# Side-chain substitutions in an antibody Fv directed at HPr kinase

Target, HPr kinase from Alphaproteobacteria (possibly a single domain): MNEFQANGGSNGSHNGGAGNGADGGDGALRRELQIVNKRGLHARASAKFVMLAETFEADITVSRCGETVGGTSIMGLMMLAAAPGTSIEIAASGPQAQEAMEALSALVADRFGEGE

Starting antibody Fv: VH: EVKLHQSGAELVNPGASVKISCKAPGYTSKSRWMEWVKQRPGHGLEWIGEIDLKNGETNYNEKFKDKATFTADTSSNTAYMQLSSLTSDDSAVYYCAKYPFNYWGQGTTVTVSS VL: DIELTQSPSSMYASLGERVTITCKASQDVSVFFNWFQQKPGKSPKTLIYHAYLLQDGVPSRFSGSGSGQDYSLIISSLEFEDMGIYYCLQYDEYPYTFGGGTKLELK

Modelled complex:
């Protein structure tokens, strides 16, 4: 059963599951991801993130240390300055929010395909 | 089900040019890139290149840089590929696909006669 | 160019059998990797995109696994309509490249 409400608004908190939960009052899925590649969110990693995020019918934002940028802004992602060992929060909403979250989580966990 | 619509088959003379169209439905993925792929019997699949449907930016496989030229009409969500100086090696089925290749066109057969 | 080597090049399998097709990339392509099927005279049909995601309308018996350079397409229980040629594709780095295909035939 896939009942996605892009503007659910009033759904309140969601049960604490395997990392996905609606919050923020905007109905977005949110997940915290640890940066594990050696270079962090530098130009190439940010470009791969954007190329992947753009393939989904979903609105993606990324936050770190109180700063939020668009998930399709390479310059925005680089300006978060997320180094190895730090974390980012990804928020996804829209028809493909769950697919986007799973793919972006996999990319980050795979070190953006950088080997290190 | 949801597929990109390509123009019909072409029978053309050597040395001529042909222009293939590919129209995306209005509800395909948010990706703006349209991909072009060549398939010949016994030669597998080859990526020709891509065009950004919004701003017209292109990337070509070096192998096809002197063969294919991409254009797009953003108002109709339609991409075009022109193949020039046709030879028998250009006889193939040509596909369009939307990045990340999860939606494909039905294919356009180009036959270069002698 | 990133080379994709599929194994096997062809195979026979029985209805209900678990089928695994592999694709080895010459370098890490991360999630920028697809599996698609092509039947004679038909256009490609994507089964798995971004390495793991099941394309809409594709039966759940299809799944993708692997990471780095080694990827597998798994059909948990073979159905008659699954016969055809299966290809892998990487779109991590230009030029985008395809595997040579695996022909799947009913035993």
């Amino acid at each position: 059963m896939n009942e996605f409400q892009a503007n659910g608004g009033s759904n309140g908190s969601h049960n604490g599951g395997a990392g996905n939960g609606a919050d923020g009052g905007d109905g977005a899925l949110r997940r915290e991801l640890q940066i594990v590649n050696k270079r962090g969110l530098h130009a190439r990693a940010s470009a791969k993130f954007v190329m992947l995020a753009e393939t989904f019918e979903a609105d993606i934002t990324v936050s770190r240390c109180g700063e939020t940028v668009g998930g399709t802004s390479i310059m925005g992602l680089m300006m978060l300055a997320a180094a190895p060992g730090t974390s980012i929060e990804i928020a996804a909403s829209g028809p493909q929010a769950q697919e986007a979250m799973e793919a972006l989580s996999a990319l980050v966990a795979d070190r953006f395909g950088e080997g290190e | 089900e949801v597929k990109l619509h390509q123009s019909g088959a072409e029978l053309v003379n050597p040395g001529a040019s042909v222009k293939i169209s590919c129209k995306a439905p209005g509800y395909t993925s948010k990706s703006r890139w349209m991909e072009w792929v060549k398939q010949r019997p016994g030669h597998g699949l080859e990526w020709i290149g891509e065009i950004d449907l919004k701003n017209g930016e292109t990337n070509y496989n070096e192998k096809f840089k002197d063969k294919a030229t991409f254009t797009a009409d953003t108002s109709s969500n339609t991409a075009y590929m022109q193949l020039s100086s046709l030879t028998s090696d250009d006889s193939a089925v040509y596909y369009c696909a939307k990045y990340p290749f999860n939606y494909w066109g039905q294919g356009t057969t180009v036959t270069v006669s002698s | 160019d990133i080379e994709l080597t599929q194994s096997p090049s062809s195979m026979y399998a029985s209805l209900g059998e678990r089928v695994t097709i592999t694709c080895k990339a010459s370098q890490d392509v991360s999630v920028f990797f697809n599996w698609f099927q092509q039947k004679p005279g038909k256009s490609p049909k994507t089964l798995i995109y971004h390495a793991y995601l099941l394309q809409d309308g594709v039966p759940s018996r299809f799944s993708g696994s692997g990471s780095g350079q080694d990827y597998s397409l798994i059909i948990s229980s073979l159905e008659f309509e699954d016969m055809g040629i299966y290809y892998c594709l990487q779109y991590d780095e230009y030029p985008y490249t395809f595997g040579g295909g695996t022909k799947l035939e009913l035993k």

The site combines a helical stretch of the target from Arg44 to Thr55, the adjoining loop residues Phe56 and Glu57, and a second helical stretch from Glu99 to Asp110. Hydrophobic residues, including Met51, Leu52 and Leu107, lie among charged ones.

All structures and outcomes here are computed, and none has been tested experimentally. Residues are numbered sequentially along each chain. Each mutant is compared with the parent, the best design so far, which is replaced only when a mutant improves on it.

## 1. Light-chain Phe32Tyr

Phe32, in CDR-L1, packs against target Lys48, Leu52 and Leu107. Predicted binding after Phe32Tyr is much weaker. No reliable pose emerges, perhaps because this largely nonpolar patch cannot accommodate the added hydroxyl.

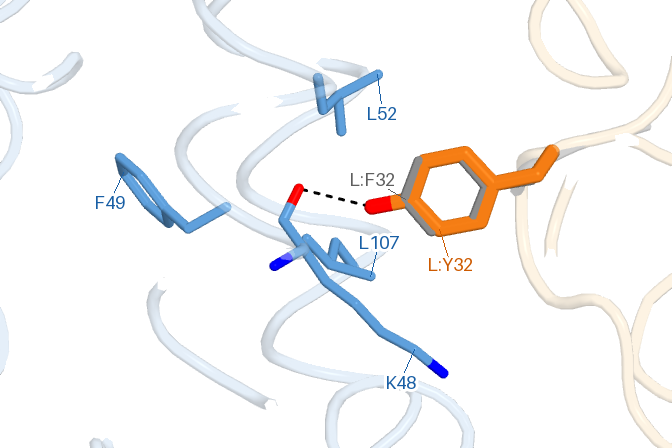
Light-chain Phe32Tyr with target Lys48, Leu52 and Leu107; the old side chain is gray, the new one orange and the target's residues blue. The close-ups each come from a single predicted structure, whose polar contacts are dashed; a bond that most other predictions lack is treated as absent in the text.

## 2. Light-chain Glu93Leu

Glu93, in CDR-L3, forms a salt bridge with target Arg44. The Glu93Leu change leaves predicted affinity essentially unaltered. The antibody shifts, and leucine only grazes Arg44, suggesting that the bridge is dispensable.

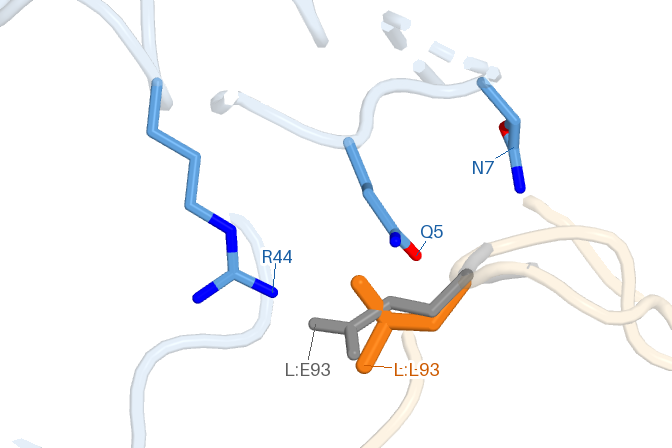
Light-chain Glu93Leu with target Arg44, the parent overlaid on the mutant's pose.

## 3. Light-chain Tyr49Phe

Framework residue Tyr49 lightly contacts target Phe56, Gln96 and Glu99. With Tyr49Phe included, the binder is expected to fall far short of the parent. The pose moves, and phenylalanine brushes only Phe56. The hydroxyl may suit the polar neighbors, although such faint contacts hardly explain so large a loss.

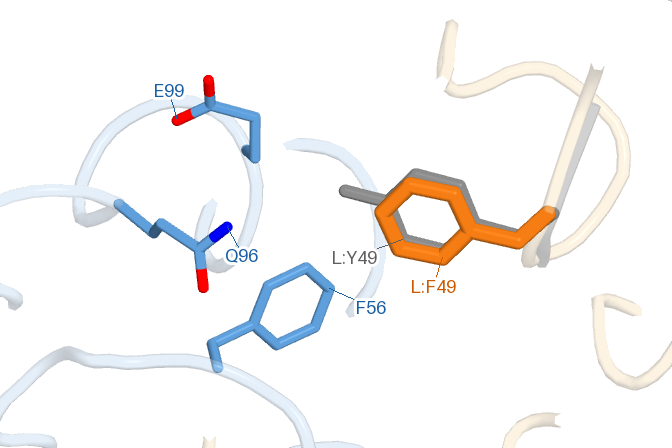
Light-chain Tyr49Phe with target Phe56, Gln96 and Glu99.

## 4. Light-chain Tyr52Val

Tyr52, in CDR-L2, just reaches target Ala106. Modelled binding after Tyr52Val is about the same. In a shifted pose, valine skims target Glu102 instead, so the aromatic ring appears unnecessary.

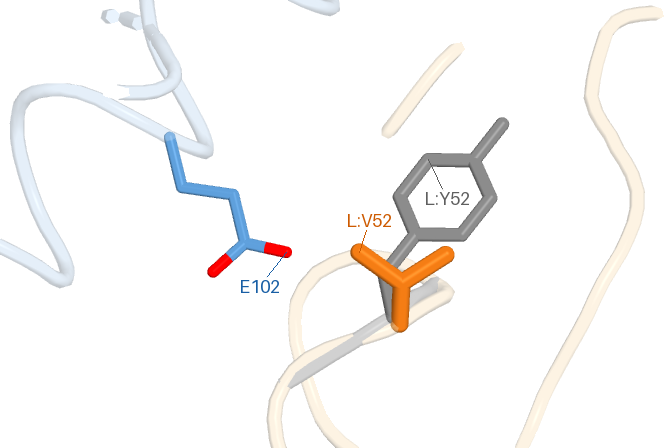
Light-chain Tyr52Val with target Glu102, the parent overlaid on the mutant's pose.

## 5. Heavy-chain Lys30Asp

Lys30, in CDR-H1, lies against target Phe56 and Glu57 and hydrogen-bonds to the backbone of target Ala58. The Lys30Asp change decreases predicted affinity. Aspartate makes only marginal contact with target Glu54, Phe56 and Ala58. It is probably too short to replace lysine, and its charge is ill suited to this acidic stretch.

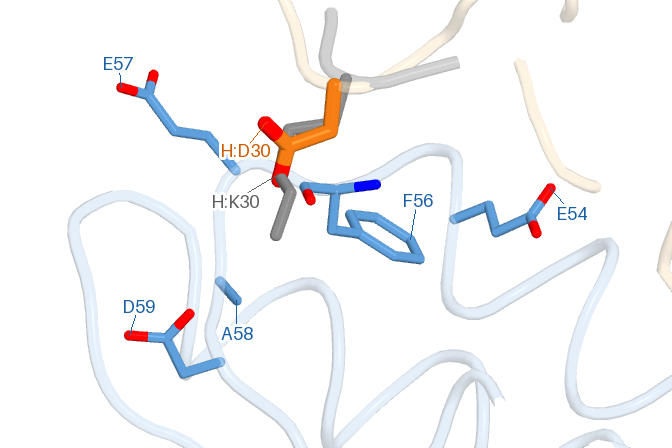
Heavy-chain Lys30Asp with target Glu54, Phe56, Glu57 and Ala58.

## 6. Light-chain Tyr49Gln

Glutamine replaces the tyrosine that borders target Phe56, Gln96 and Glu99. A binder carrying Tyr49Gln is predicted to underperform the parent by a wide margin. Its placement on the target is uncertain. Since neither a bare ring nor a polar amide suffices, the position may need both ring and hydroxyl.

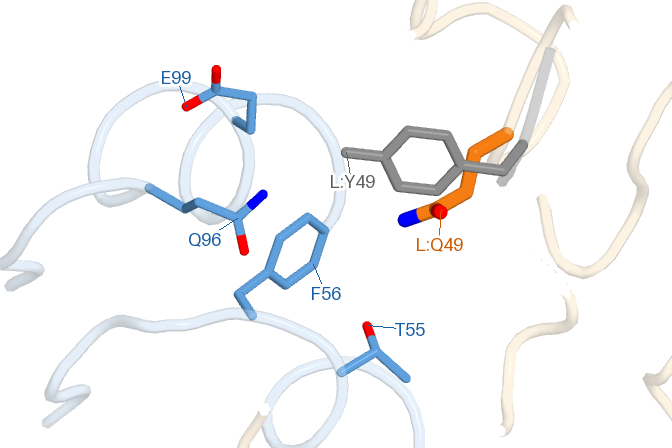
Light-chain Tyr49Gln, overlaid on the parent's pose, with target Phe56, Gln96 and Glu99.

## 7. Light-chain Ser30Arg

Ser30, in CDR-L1, hydrogen-bonds to target Asp110. Computed binding after Ser30Arg is far weaker. The mutant has no dependable pose. Arginine complements aspartate in charge, but may be too bulky where a short serine already spans the gap.

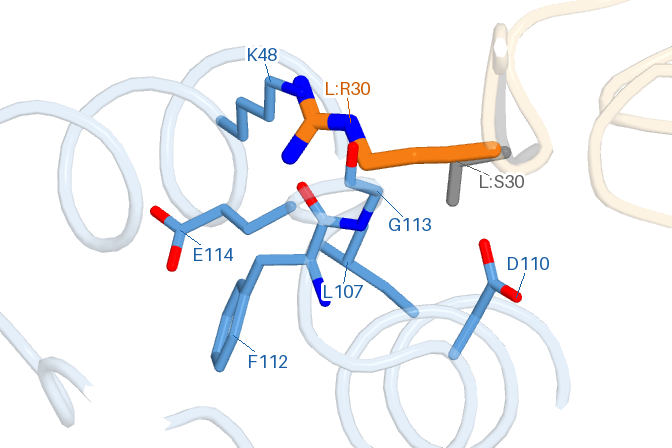
Light-chain Ser30Arg, overlaid on the parent's pose, with target Leu107, Asp110 and Gly113.

## 8. Heavy-chain Trp33Gln

Trp33, in CDR-H1, makes slight contact with target Met51. The Trp33Gln change increases predicted affinity, and this mutant becomes the parent. Glutamine touches Met51 just as lightly, while the pose shifts and heavy-chain Lys30 stops packing on target Glu57. The contacts do not explain the gain, though removing bulk may let the antibody settle differently.

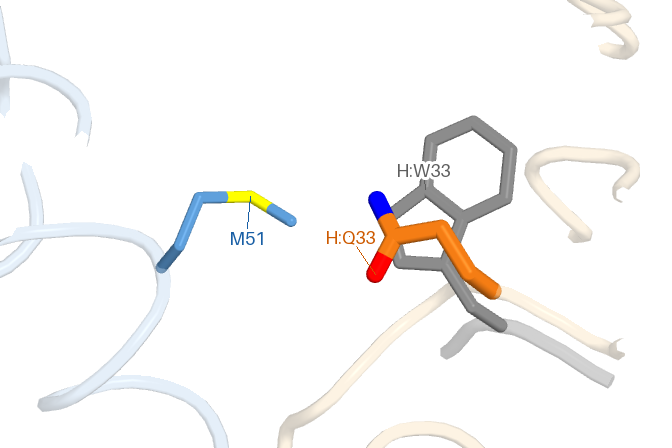
Heavy-chain Trp33Gln with target Met51.

## 9. Light-chain Leu53Met

Leu53, in CDR-L2, rests on target Phe56 and Glu99. With Leu53Met, the binder is expected to underperform the parent. In the altered pose, methionine keeps Glu99 but trades Phe56 for target Ala103. Branched leucine probably fits the aromatic ring better.

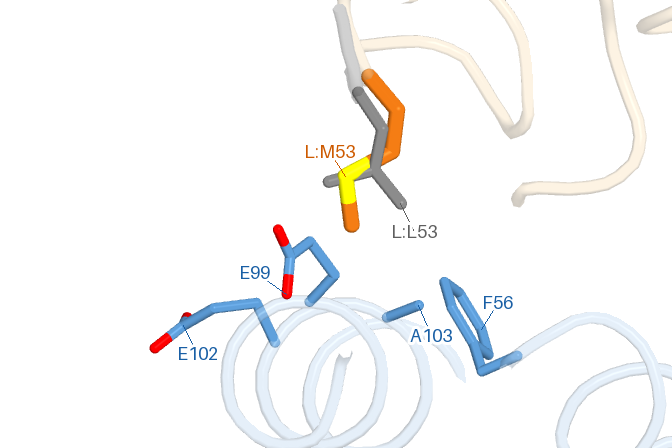
Light-chain Leu53Met with target Phe56, Glu99 and Ala103.

## 10. Light-chain Tyr52Leu

Leucine replaces the tyrosine that grazes target Ala106. Predicted binding after Tyr52Leu is stronger, and the substitution joins heavy-chain Trp33Gln in the parent. The pose adjusts and leucine packs against target Glu102. An aliphatic side chain larger than valine may fit this edge of the site better.

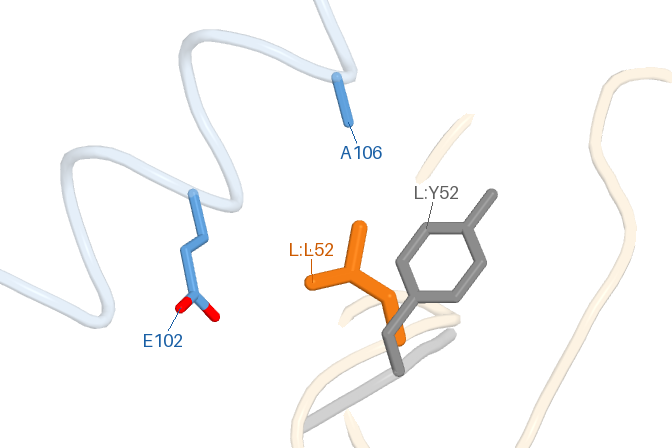
Light-chain Tyr52Leu with target Glu102 and Ala106.

## 11. Light-chain His50Ile

His50, in CDR-L2, contacts target Leu52, Thr55 and Phe56 and hydrogen-bonds to Thr55. The His50Ile change lowers computed affinity. The pose shifts, and isoleucine retains the two hydrophobic partners but loses Thr55. Histidine's ability to pack and hydrogen-bond at once probably matters here.

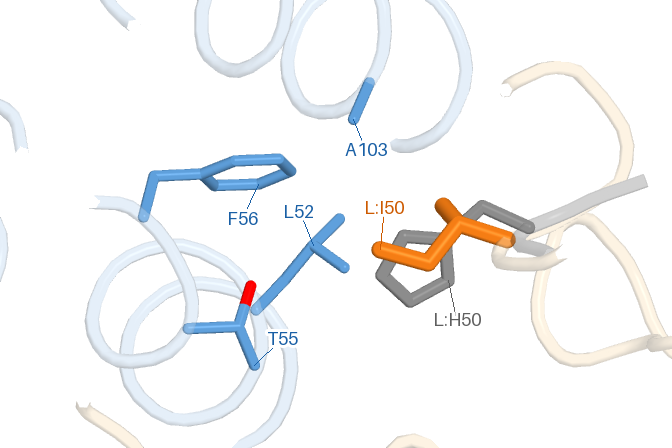
Light-chain His50Ile with target Leu52, Thr55 and Phe56, the parent overlaid on the mutant's pose.

## 12. Heavy-chain Pro100Asn

Pro100, in CDR-H3, sits against target Thr55. A binder with Pro100Asn is predicted to trail the parent badly. Asparagine hydrogen-bonds to Thr55 and the target Met51 backbone, but the pose changes and heavy-chain Lys30 and Ser31 lose their bonds to the target backbone. Proline's rigidity may be worth more than the added polar contacts.

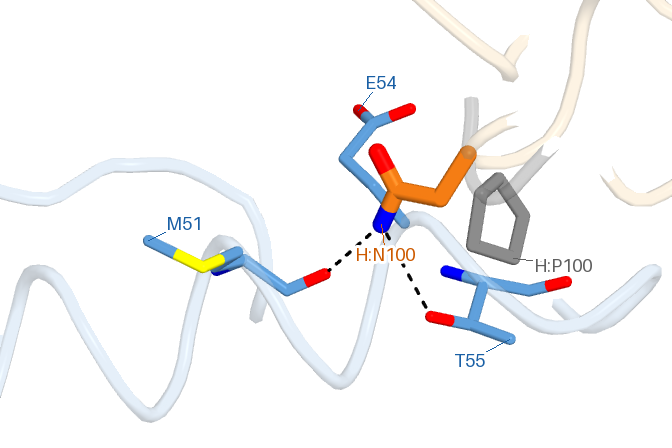
Heavy-chain Pro100Asn with target Met51, Glu54 and Thr55, the parent overlaid on the mutant's pose.

## 13. Heavy-chain Ser31Asn

Ser31, in CDR-H1, shares a backbone-to-backbone hydrogen bond with target Glu54. Modelled binding after Ser31Asn is stronger, and the substitution is carried forward. Asparagine preserves that bond and packs on target Glu54 and Thr55. Heavy-chain Thr28 also gains a hydrogen bond to target Glu57, and heavy-chain Ser29 meets Thr55, suggesting that the whole loop seats more closely.

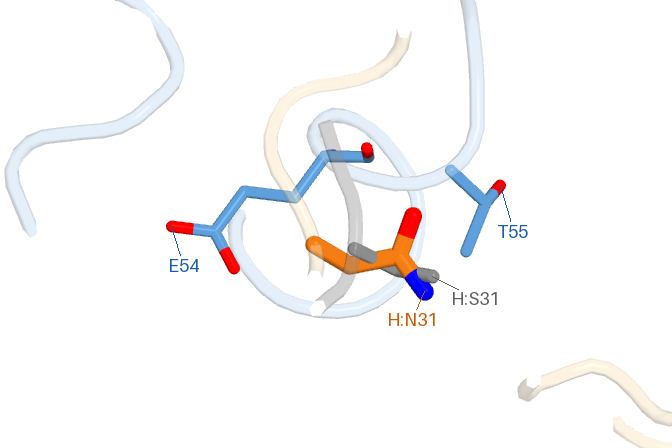
Heavy-chain Ser31Asn with target Glu54 and Thr55, the parent overlaid on the mutant's pose.

## 14. Light-chain Phe32Glu

Glutamate replaces the ring lying on target Lys48, Leu52 and Leu107. The Phe32Glu change reduces predicted affinity. A salt bridge to Lys48 forms, but the pose shifts, and both leucine contacts and the bridge from light-chain Glu93 to target Arg44 disappear. As with tyrosine, polarity seems unwelcome on this patch.

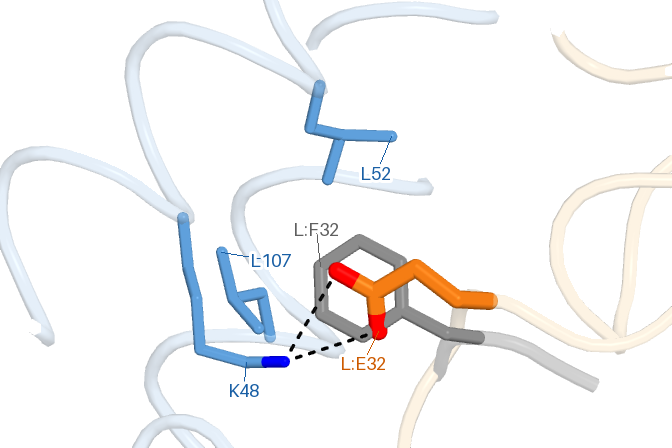
Light-chain Phe32Glu with target Lys48, Leu52 and Leu107.

## 15. Light-chain Leu52Ile

The leucine introduced at this position packs on target Glu102. With Leu52Ile, the binder is expected to track the parent closely, so leucine stays. Isoleucine only brushes target Glu102 and Ala106. Side-chain size and character may therefore matter more than close packing on Glu102.

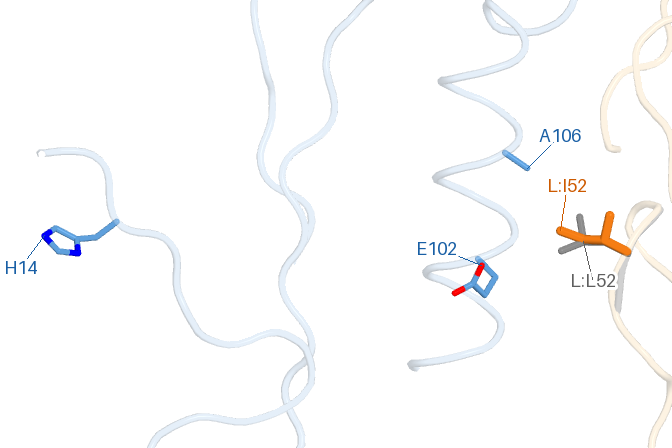
Light-chain Leu52Ile with target Glu102 and Ala106.

## 16. Light-chain Val31Met

Val31, in CDR-L1, nestles among target Leu52, Ala106 and Leu107. Predicted binding after Val31Met is much weaker. Methionine finds no stable target contact, and heavy-chain Thr28 and Ser29 lose interactions as well. The space probably fits a compact hydrophobic side chain but not a longer one.

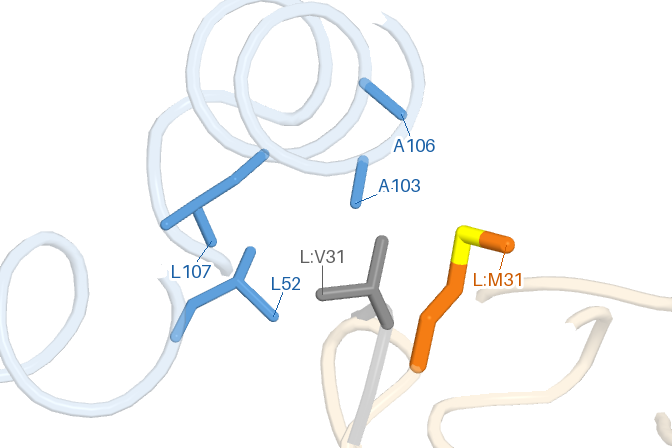
Light-chain Val31Met with target Leu52, Ala106 and Leu107.

## 17. Heavy-chain Tyr99Arg

Tyr99, in CDR-H3, covers target Met51 and Thr55. The Tyr99Arg change decreases computed affinity. Arginine keeps only Met51, and heavy-chain Thr28 and Ser29 lose their contacts with target Glu57 and Thr55, respectively. A flat ring likely spans this uncharged surface better than a flexible cation.

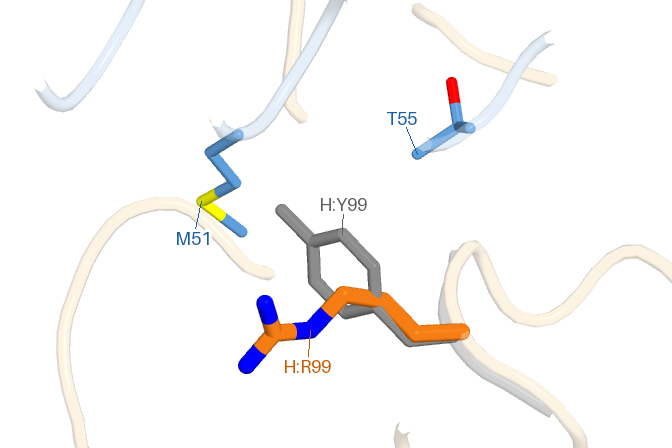
Heavy-chain Tyr99Arg with target Met51 and Thr55.

## The resulting design and the target's preferences

The best design combines heavy-chain Ser31Asn and Trp33Gln with light-chain Tyr52Leu. It is predicted to bind far better than the starting Fv, with a confidently modelled interface.

Final sequence: VH: EVKLHQSGAELVNPGASVKISCKAPGYTSKNRQMEWVKQRPGHGLEWIGEIDLKNGETNYNEKFKDKATFTADTSSNTAYMQLSSLTSDDSAVYYCAKYPFNYWGQGTTVTVSS VL: DIELTQSPSSMYASLGERVTITCKASQDVSVFFNWFQQKPGKSPKTLIYHALLLQDGVPSRFSGSGSGQDYSLIISSLEFEDMGIYYCLQYDEYPYTFGGGTKLELK

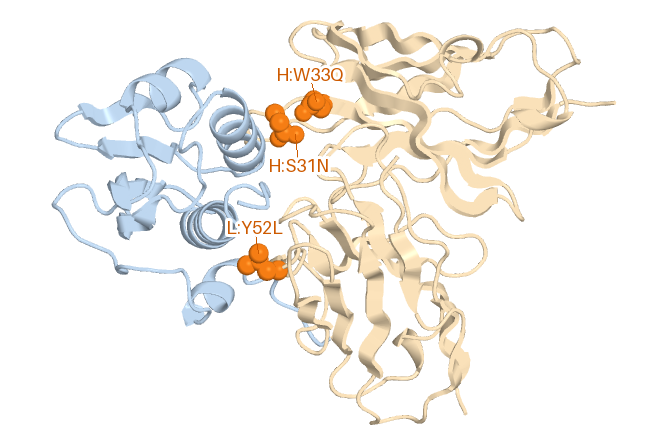
The final complex, with the target pale blue, the binder pale orange and the substituted side chains as orange spheres.

The predictions favor a closely fitted hydrophobic center. In the light chain, Val31 and Phe32 cover target Leu52 and Leu107, Leu53 meets target Phe56, and His50 combines packing with a hydrogen bond to target Thr55. Light-chain position 30 prefers small, polar serine opposite target Asp110, and position 49 prefers tyrosine despite its sparse contacts. In the heavy chain, aromatic Tyr99 and rigid Pro100 suit the surface around target Met51 and Thr55.

The modelled gains lie around this center: asparagine at heavy-chain 31 against target Glu54 and Thr55, glutamine in place of tryptophan at heavy-chain 33, and leucine or isoleucine at light-chain 52 near target Glu102. Light-chain 93 tolerates losing its salt bridge.

The predictions argue against polar groups at light-chain 32, longer side chains at light-chain 30 and 31, and an acidic replacement for heavy-chain Lys30. They also discourage giving up a fitted ring for a new salt bridge or hydrogen bond.